Mutating a nanobody against a clostridial XRE family regulator

The target was an XRE family transcriptional regulator from Clostridia, possibly just one domain of the full protein. The site was a largely hydrophobic surface formed by helices near each end of the chain and their neighboring loops. The binder was a nanobody, numbered here sequentially along its chain rather than by an antibody scheme. Nothing here was tested in a lab, so all structures and outcomes are computed predictions.

Target sequence: MEVYKVIGCEMKNKGVTQTWVVNEANALDKSLNLTNNKLSAILSGKRKIAGEEFIALCRVLGLETHNFISKEKNASKAS

Starting nanobody: QVQLQESGGGLVQAGGSLRLSCAVSGSISIIILMDWYRQAPGKQRELVASLFLDTITDYADSVKGRFTITRDNAKNTVYLQMNSLKPEDTAVYYCHALILDVGDDYDFEDYWGQGTQVTVSS

Computed backbone of the complex, before any changes:
């Protein structure tokens, strides 16, 4: 199972556009600097998804990423 | 840094059930993908079941409706419930994980278990 394909399928299932996803992801993580071109390349497998991009995309799409966390990295940015 | 340990294999009569477990230990951040593969004697290793995070599942056609993959976050363990077992299900079953390490560089890493034997007698 390819991670980028699952993300693409979830976008279709939720009926969201690439532009909307890019805007929401950048709103969640200001340092992300995602673009339509970058997201398109990710969804076609031409560009590897970075870990920070994956986390932001999952949050935008409502996919839970706090499955097996042994350190509190995610919690450090609650404020 | 991460280890996968399968358990729950064994000998069972056709029509019976087994539950495989894959315990994940070590420095884990986020388990992205948990898969079960199997390899029968003289055959290629094949994907049996796949779980993306804890929501999206996919199954090989030969096991659909009989096998169920689930995850227990409290125990860091993924399960394969195998019902209505057939002799054709006889194989070594392997656990595979894709893990996002949220350390300094957020790397994706693949891990494999050593395998557990499942034997289904007629």
């Amino acid at each position: 199972m390819e991670v980028y394909k699952v993300i693409g399928c979830e976008m279709k299932n939720k009926g969201v556009t690439q532009t909307w996803v890019v805007n929401e992801a950048n709103a969640l993580d200001k340092s992300l600097n995602l673009t339509n071109n970058k997201l398109s390349a990710i969804l076609s497998g031409k560009r590897k998804i970075a870990g920070e991009e994956f986390i932001a995309l999952c949050r935008v799409l409502g996919l839970e990423t706090h499955n097996f966390i042994s350190k509190e990295k995610n919690a450090s940015k609650a404020s | 840094q991460v280890q996968l340990q399968e358990s729950g294999g064994g000998l069972v009569q056709a029509g019976g059930s087994l539950r495989l477990s894959c315990a994940v230990s070590g420095s884990i951040s986020i388990i992205i993908l948990m898969d079960w593969y199997r390899q029968a004697p003289g055959k290629q290793r094949e994907l049996v079941a796949s779980l993306f995070l804890d929501t999206i599942t996919d199954y090989a056609d030969s096991v659909k409706g009989r096998f169920t993959i689930t995850r227990d976050n409290a125990k860091n363990t993924v399960y394969l419930q195998m019902n209505s077992l057939k002799p054709e299900d006889t194989a070594v079953y392997y656990c595979h994980a894709l893990i996002l390490d949220v350390g300094d560089d957020y790397d994706f890493e693949d891990y494999w278990g050593q395998g557990t034997q499942v034997t289904v007698s007629s």

Each variant was built on the running best and compared with it, beginning with the starting nanobody.

The first mutation was S50A in CDR2, where serine only grazed the target's M1. Predicted binding after S50A appeared unchanged. Alanine settled against M1, while the binder's framework residues R71 and N73 lost contact with target F68. The small gain and the losses may have cancelled, and the mutation was not kept.

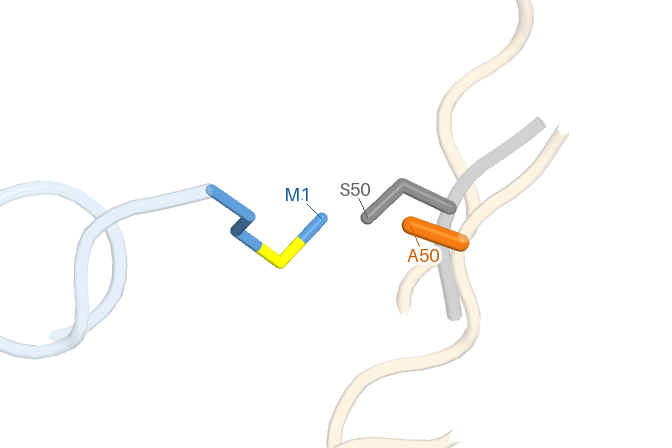
S50A beside target M1, with the old side chain in gray, the new one in orange and target residues in blue. In every panel, a dashed line is a polar contact in that particular model; the description keeps to bonds found in a majority of the models.

L100S changed a CDR3 leucine that rested on target G51 and I55. Predicted binding by this variant trailed the running best by a long way, and no reliable bound arrangement emerged. Serine is short and polar, so it probably left bare a greasy stretch of helix that leucine had covered.

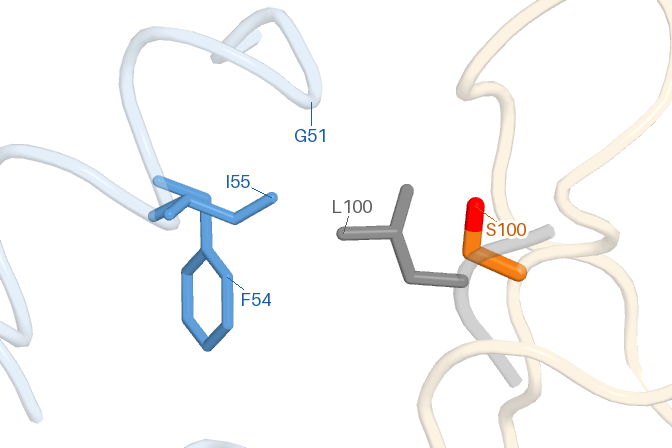
L100S laid onto the earlier design's pose, with target G51, F54 and I55.

G103S, also in CDR3, replaced a glycine with no lasting target contact. The binder's modelled hold stayed about the same. Serine found no steady partner either, which suggests that this part of the loop lay outside the interface. The glycine stayed.

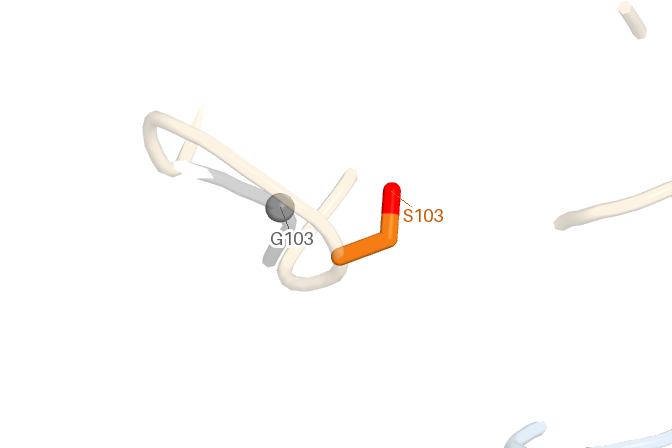
G103S, with no target residue close enough to draw.

I31K put lysine in place of a CDR1 isoleucine that lay against target F68. All told, the variant was predicted to bind more weakly, and it could not be placed on the target with confidence. A flexible, charged side chain was likely a poor substitute for a compact hydrophobic one beside that aromatic ring.

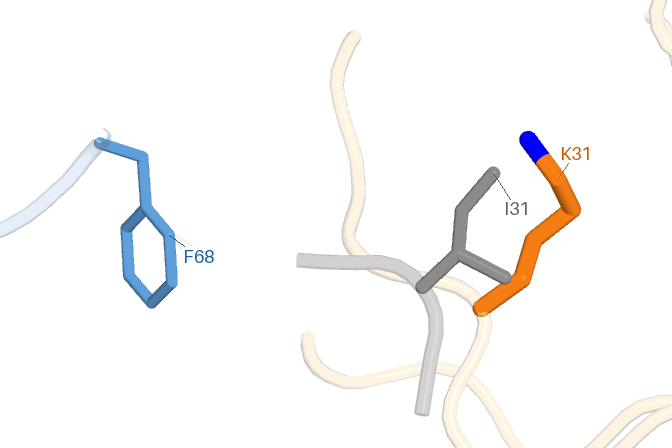
I31K next to target F68.

I32V shortened the next CDR1 residue, which touched target F54. The prediction was for a tighter binder than the running best. Valine kept the F54 contact, and framework N73 came to rest on target H66. Removing one carbon may have let the nanobody seat a little differently, though the contacts did not establish the cause. I32V was carried forward.

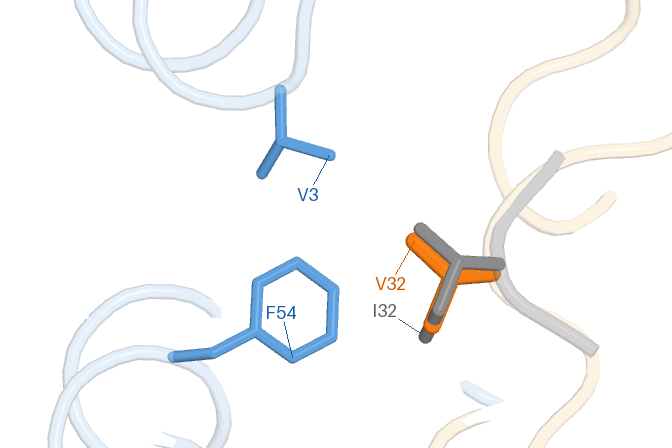
I32V with target V3 and F54.

The next variant combined I30L in CDR1 with L98P and G103D in CDR3. I30 had nestled against target I55, T65 and N67, L98 had skimmed target V3, and G103 had no regular partner. Predicted binding fell sharply, with no dependable pose. Proline could have distorted the base of CDR3, or leucine could have fitted poorly where isoleucine had been, but the mutations could not be judged separately.

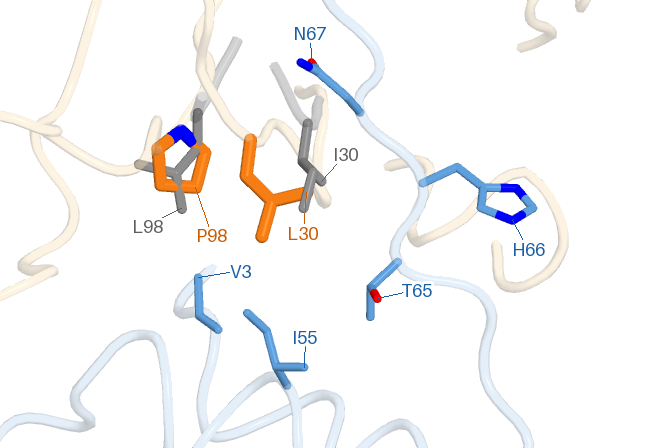
I30L and L98P with target V3, I55, T65, H66 and N67.

T55I altered a CDR2 threonine that just brushed target L63. Modelled binding fell far behind that of the running best, and the complex had no well-defined arrangement. So light a contact does not explain so large a loss. Possibly the threonine hydroxyl had helped hold the CDR2 turn in shape.

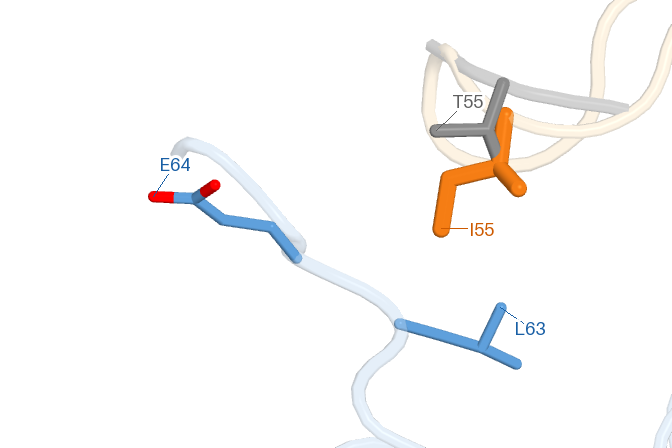
T55I laid onto the earlier design's pose, near target L63 and E64.

L33H swapped a CDR1 leucine that leaned on target M1. The predicted grip was essentially unchanged. Histidine still touched M1 and added a hydrogen bond to its backbone, but the cost of taking a polar ring out of water may have offset that bond. It was not adopted.

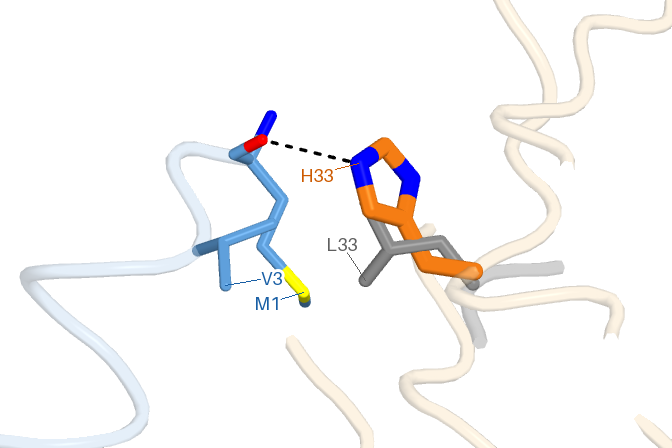
L33H with target M1 and V3.

F52W enlarged the CDR2 phenylalanine that sat among target M1, V3, V6 and F54. Overall, this variant was expected to bind much more weakly. Tryptophan kept M1, V3 and V6 and reached target E2, but lost F54. The binder's F108 picked up V3, while its L33 and S50 came away from M1. The larger ring probably could not sit as phenylalanine had, and disturbed the packing around the target's N-terminus.

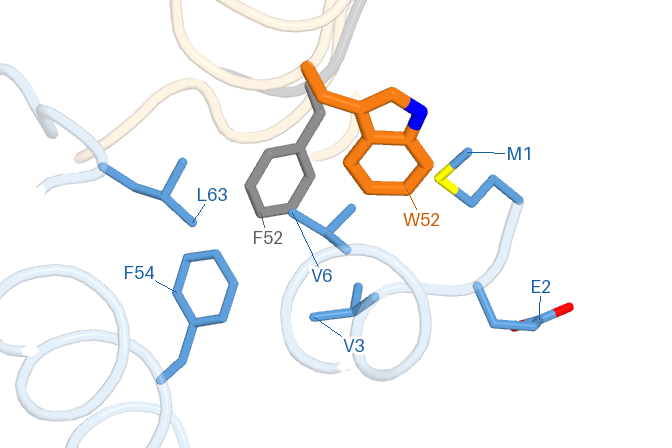
F52W among target M1, E2, V3, V6, F54 and L63.

I56G in CDR2 came together with Y106L and F108L in CDR3. I56 had lightly touched target M1, V6, E10 and L63. Y106 had covered target G51, E52 and I55, and F108 had covered target I49, G51 and F54. The result was predicted to be far looser than the running best, and no trustworthy pose was found. Flat rings can lie closely over the gap that a glycine leaves on a helix, so losing both near G51 was a plausible cause, although I56G may also have contributed.

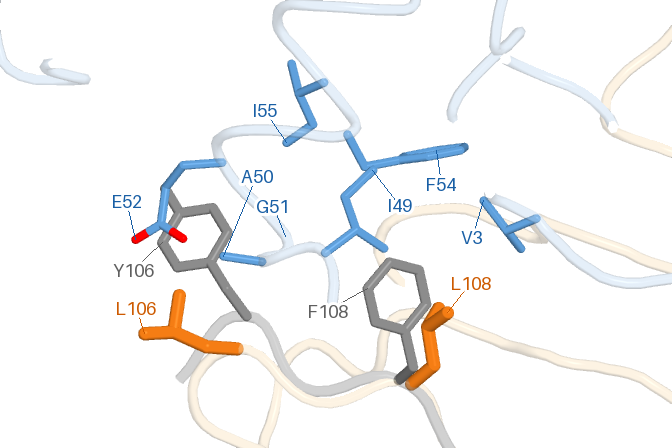
Y106L and F108L laid onto the earlier design's pose, with target V3, I49, A50, G51, E52, F54 and I55.

Another variant joined L33I and D35W in CDR1 with S50A in CDR2. In the running best, L33 and S50 both lay against target M1, while D35 had no steady contact. Predicted binding improved. I33 and A50 maintained the M1 contacts, and W35 just reached that residue too. A more hydrophobic surround may have suited the methionine. S50A alone had been neutral in the starting design, but none of these mutations could take individual credit here. All three were carried forward.

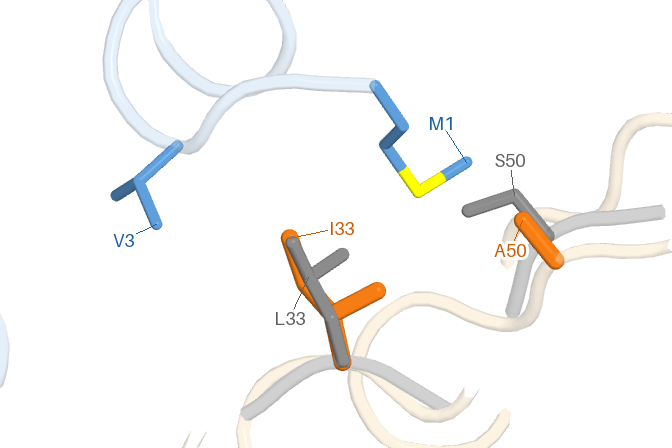
L33I and S50A with target M1 and V3.

F52M returned to the phenylalanine lying on target M1, V3, V6 and F54. Computed binding lagged far behind the running best. Methionine held on to M1 and V6 but lost V3 and F54, even as the binder's V32 and F108 made contact with V3. Like tryptophan, it gave up target F54, which suggested that the position needed phenylalanine's particular shape as well as its hydrophobicity.

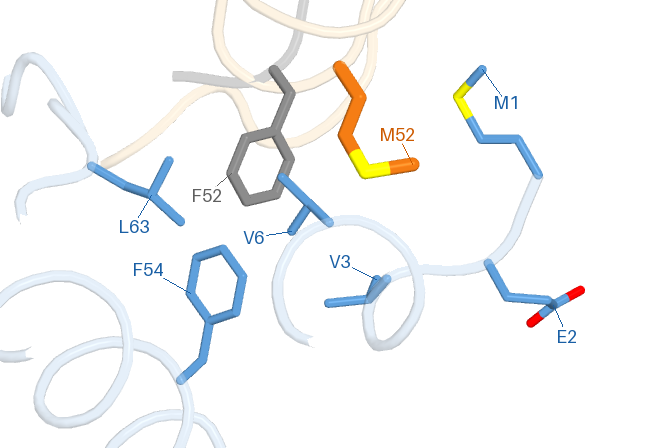
F52M among target M1, E2, V3, V6, F54 and L63.

S29F changed a CDR1 serine whose backbone was hydrogen bonded to the backbone of target F68. With S29F, the modelled hold tightened. The bond survived, and the new ring lay against F68. The binder's S27 also gained a backbone hydrogen bond with target S70, and its D54 packed against target H66. The added aromatic contact likely steadied the pairing of CDR1 with the target's C-terminal loop. This became the running best.

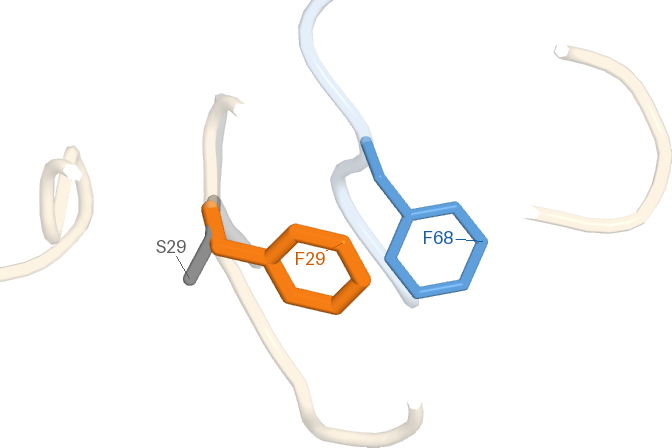
S29F beside target F68.

L100F revisited the CDR3 leucine, which by then touched target G51, F54 and I55. On balance, predicted binding was much weaker. Phenylalanine kept G51 and I55 but missed F54, while the binder's Y106 lost I55 and its F108 lost G51. The ring seems to have crowded its neighbors off the helix. With serine also faring badly, the spot appeared to need a nonpolar side chain of about leucine's size.

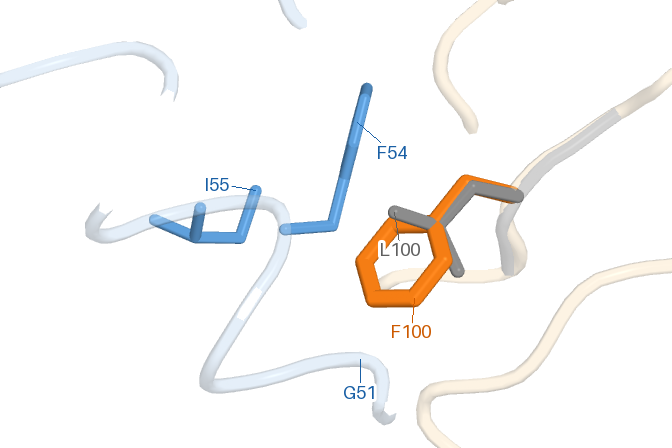
L100F with target G51, F54 and I55.

D54K reversed the charge of a CDR2 aspartate that touched target H66 and hydrogen bonded to it. The variant was predicted to be looser than the running best. Lysine formed a salt bridge with target E64 instead, and the binder's L53 gained target T65, but framework N73 also lost its hydrogen bond to H66. A salt bridge from a long, mobile side chain probably did not repay the loss of the bonding around that histidine.

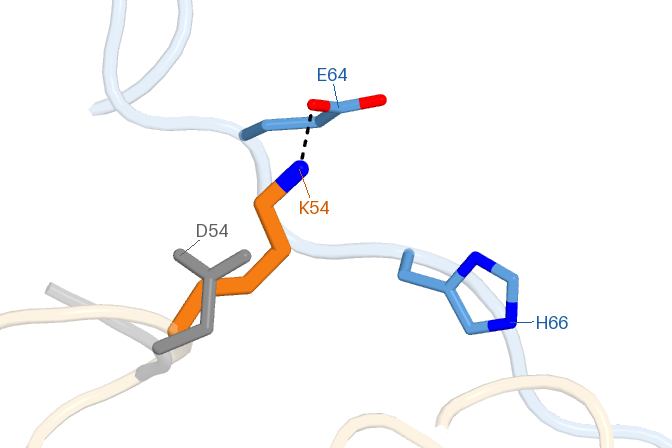
D54K with target E64 and H66.

F29T and W35K in CDR1 were tried with V102L in CDR3. F29 had met target F68 through both backbone and ring, W35 had grazed target M1, and V102 had grazed target I55 and F68. Predicted binding was reduced. T29 kept the backbone bond but rested on target I69 in place of F68, K35 remained at the fringe of M1, and L102 packed against I55. The binder's L53 gained target T65, but S27 lost its bond to target S70 and I28 left target I69. Undoing the ring contact added by S29F may have mattered, though the other mutations could have shared the blame.

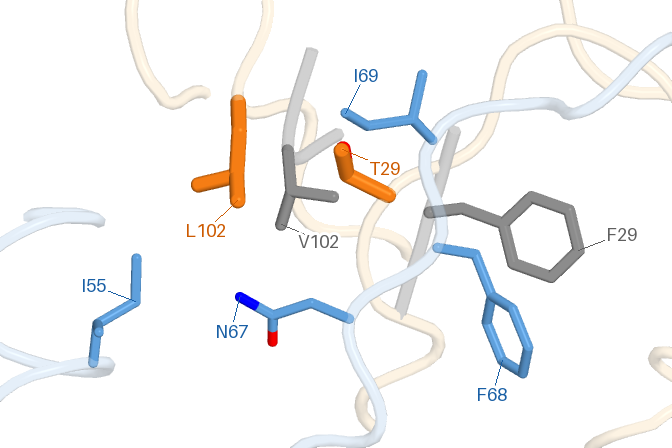
F29T and V102L with target I55, N67, F68 and I69.

G26K in CDR1 was combined with F52L and L53P in CDR2. G26 had been in slight contact with target F68 and S70, F52 had sat on target M1, V3, V6 and F54, and L53 had rested on target L63. Expected binding fell well short of the running best, with no convincing bound structure. That agreed with the earlier losses at binder position 52, but proline could also have bent CDR2, and the lysine's effect was unknown.

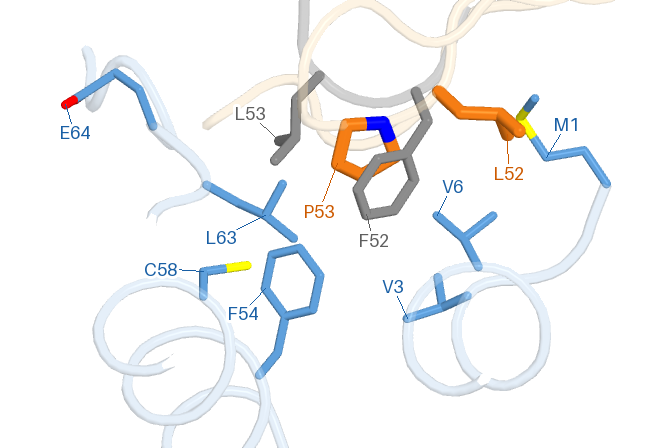
F52L and L53P laid onto the earlier design's pose, with target M1, V3, V6, F54, C58, L63 and E64.

The best design overall carried S29F, I32V, L33I, D35W and S50A. It was predicted to bind far better than the starting nanobody, with a confidently modelled interface.

Final nanobody: QVQLQESGGGLVQAGGSLRLSCAVSGSIFIIVIMWWYRQAPGKQRELVAALFLDTITDYADSVKGRFTITRDNAKNTVYLQMNSLKPEDTAVYYCHALILDVGDDYDFEDYWGQGTQVTVSS

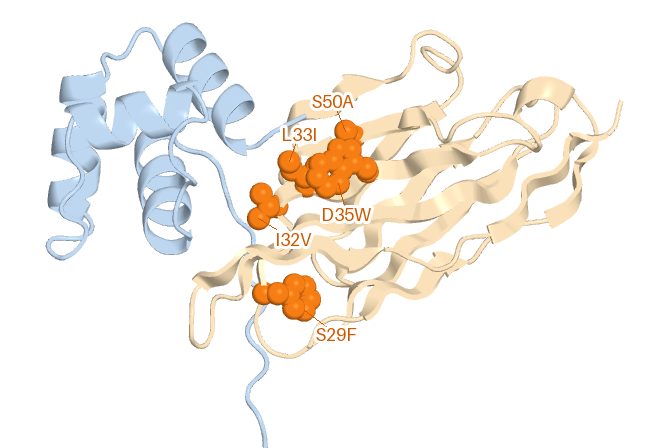
The final complex, with the target in pale blue, the binder in pale orange and the side chains that differ from the start as orange spheres.

For this target, the predictions favored closely fitted hydrophobic side chains on the helices. Binder F52 covered target M1, V3, V6 and F54, and binder L100 covered target G51, F54 and I55, and neither accepted the larger or smaller replacements tried. Valine was preferred to isoleucine at binder position 32. The rings of Y106 and F108 near target G51 looked worth keeping, and I33, W35 and A50 were favored as a set around target M1, though those conclusions rested on combined mutations.

Along the target's C-terminal loop, the predictions favored CDR1 backbone hydrogen bonds to F68 and S70, an aromatic ring at binder position 29, and binder D54 and N73 as hydrogen bonding partners for H66. They argued against lysine at binder positions 31 and 54, isoleucine in place of binder T55 and, less certainly, proline at positions 53 and 98. A new hydrogen bond or salt bridge was not in itself enough to improve predicted binding, and the gains came from nonpolar changes that left the central packing intact.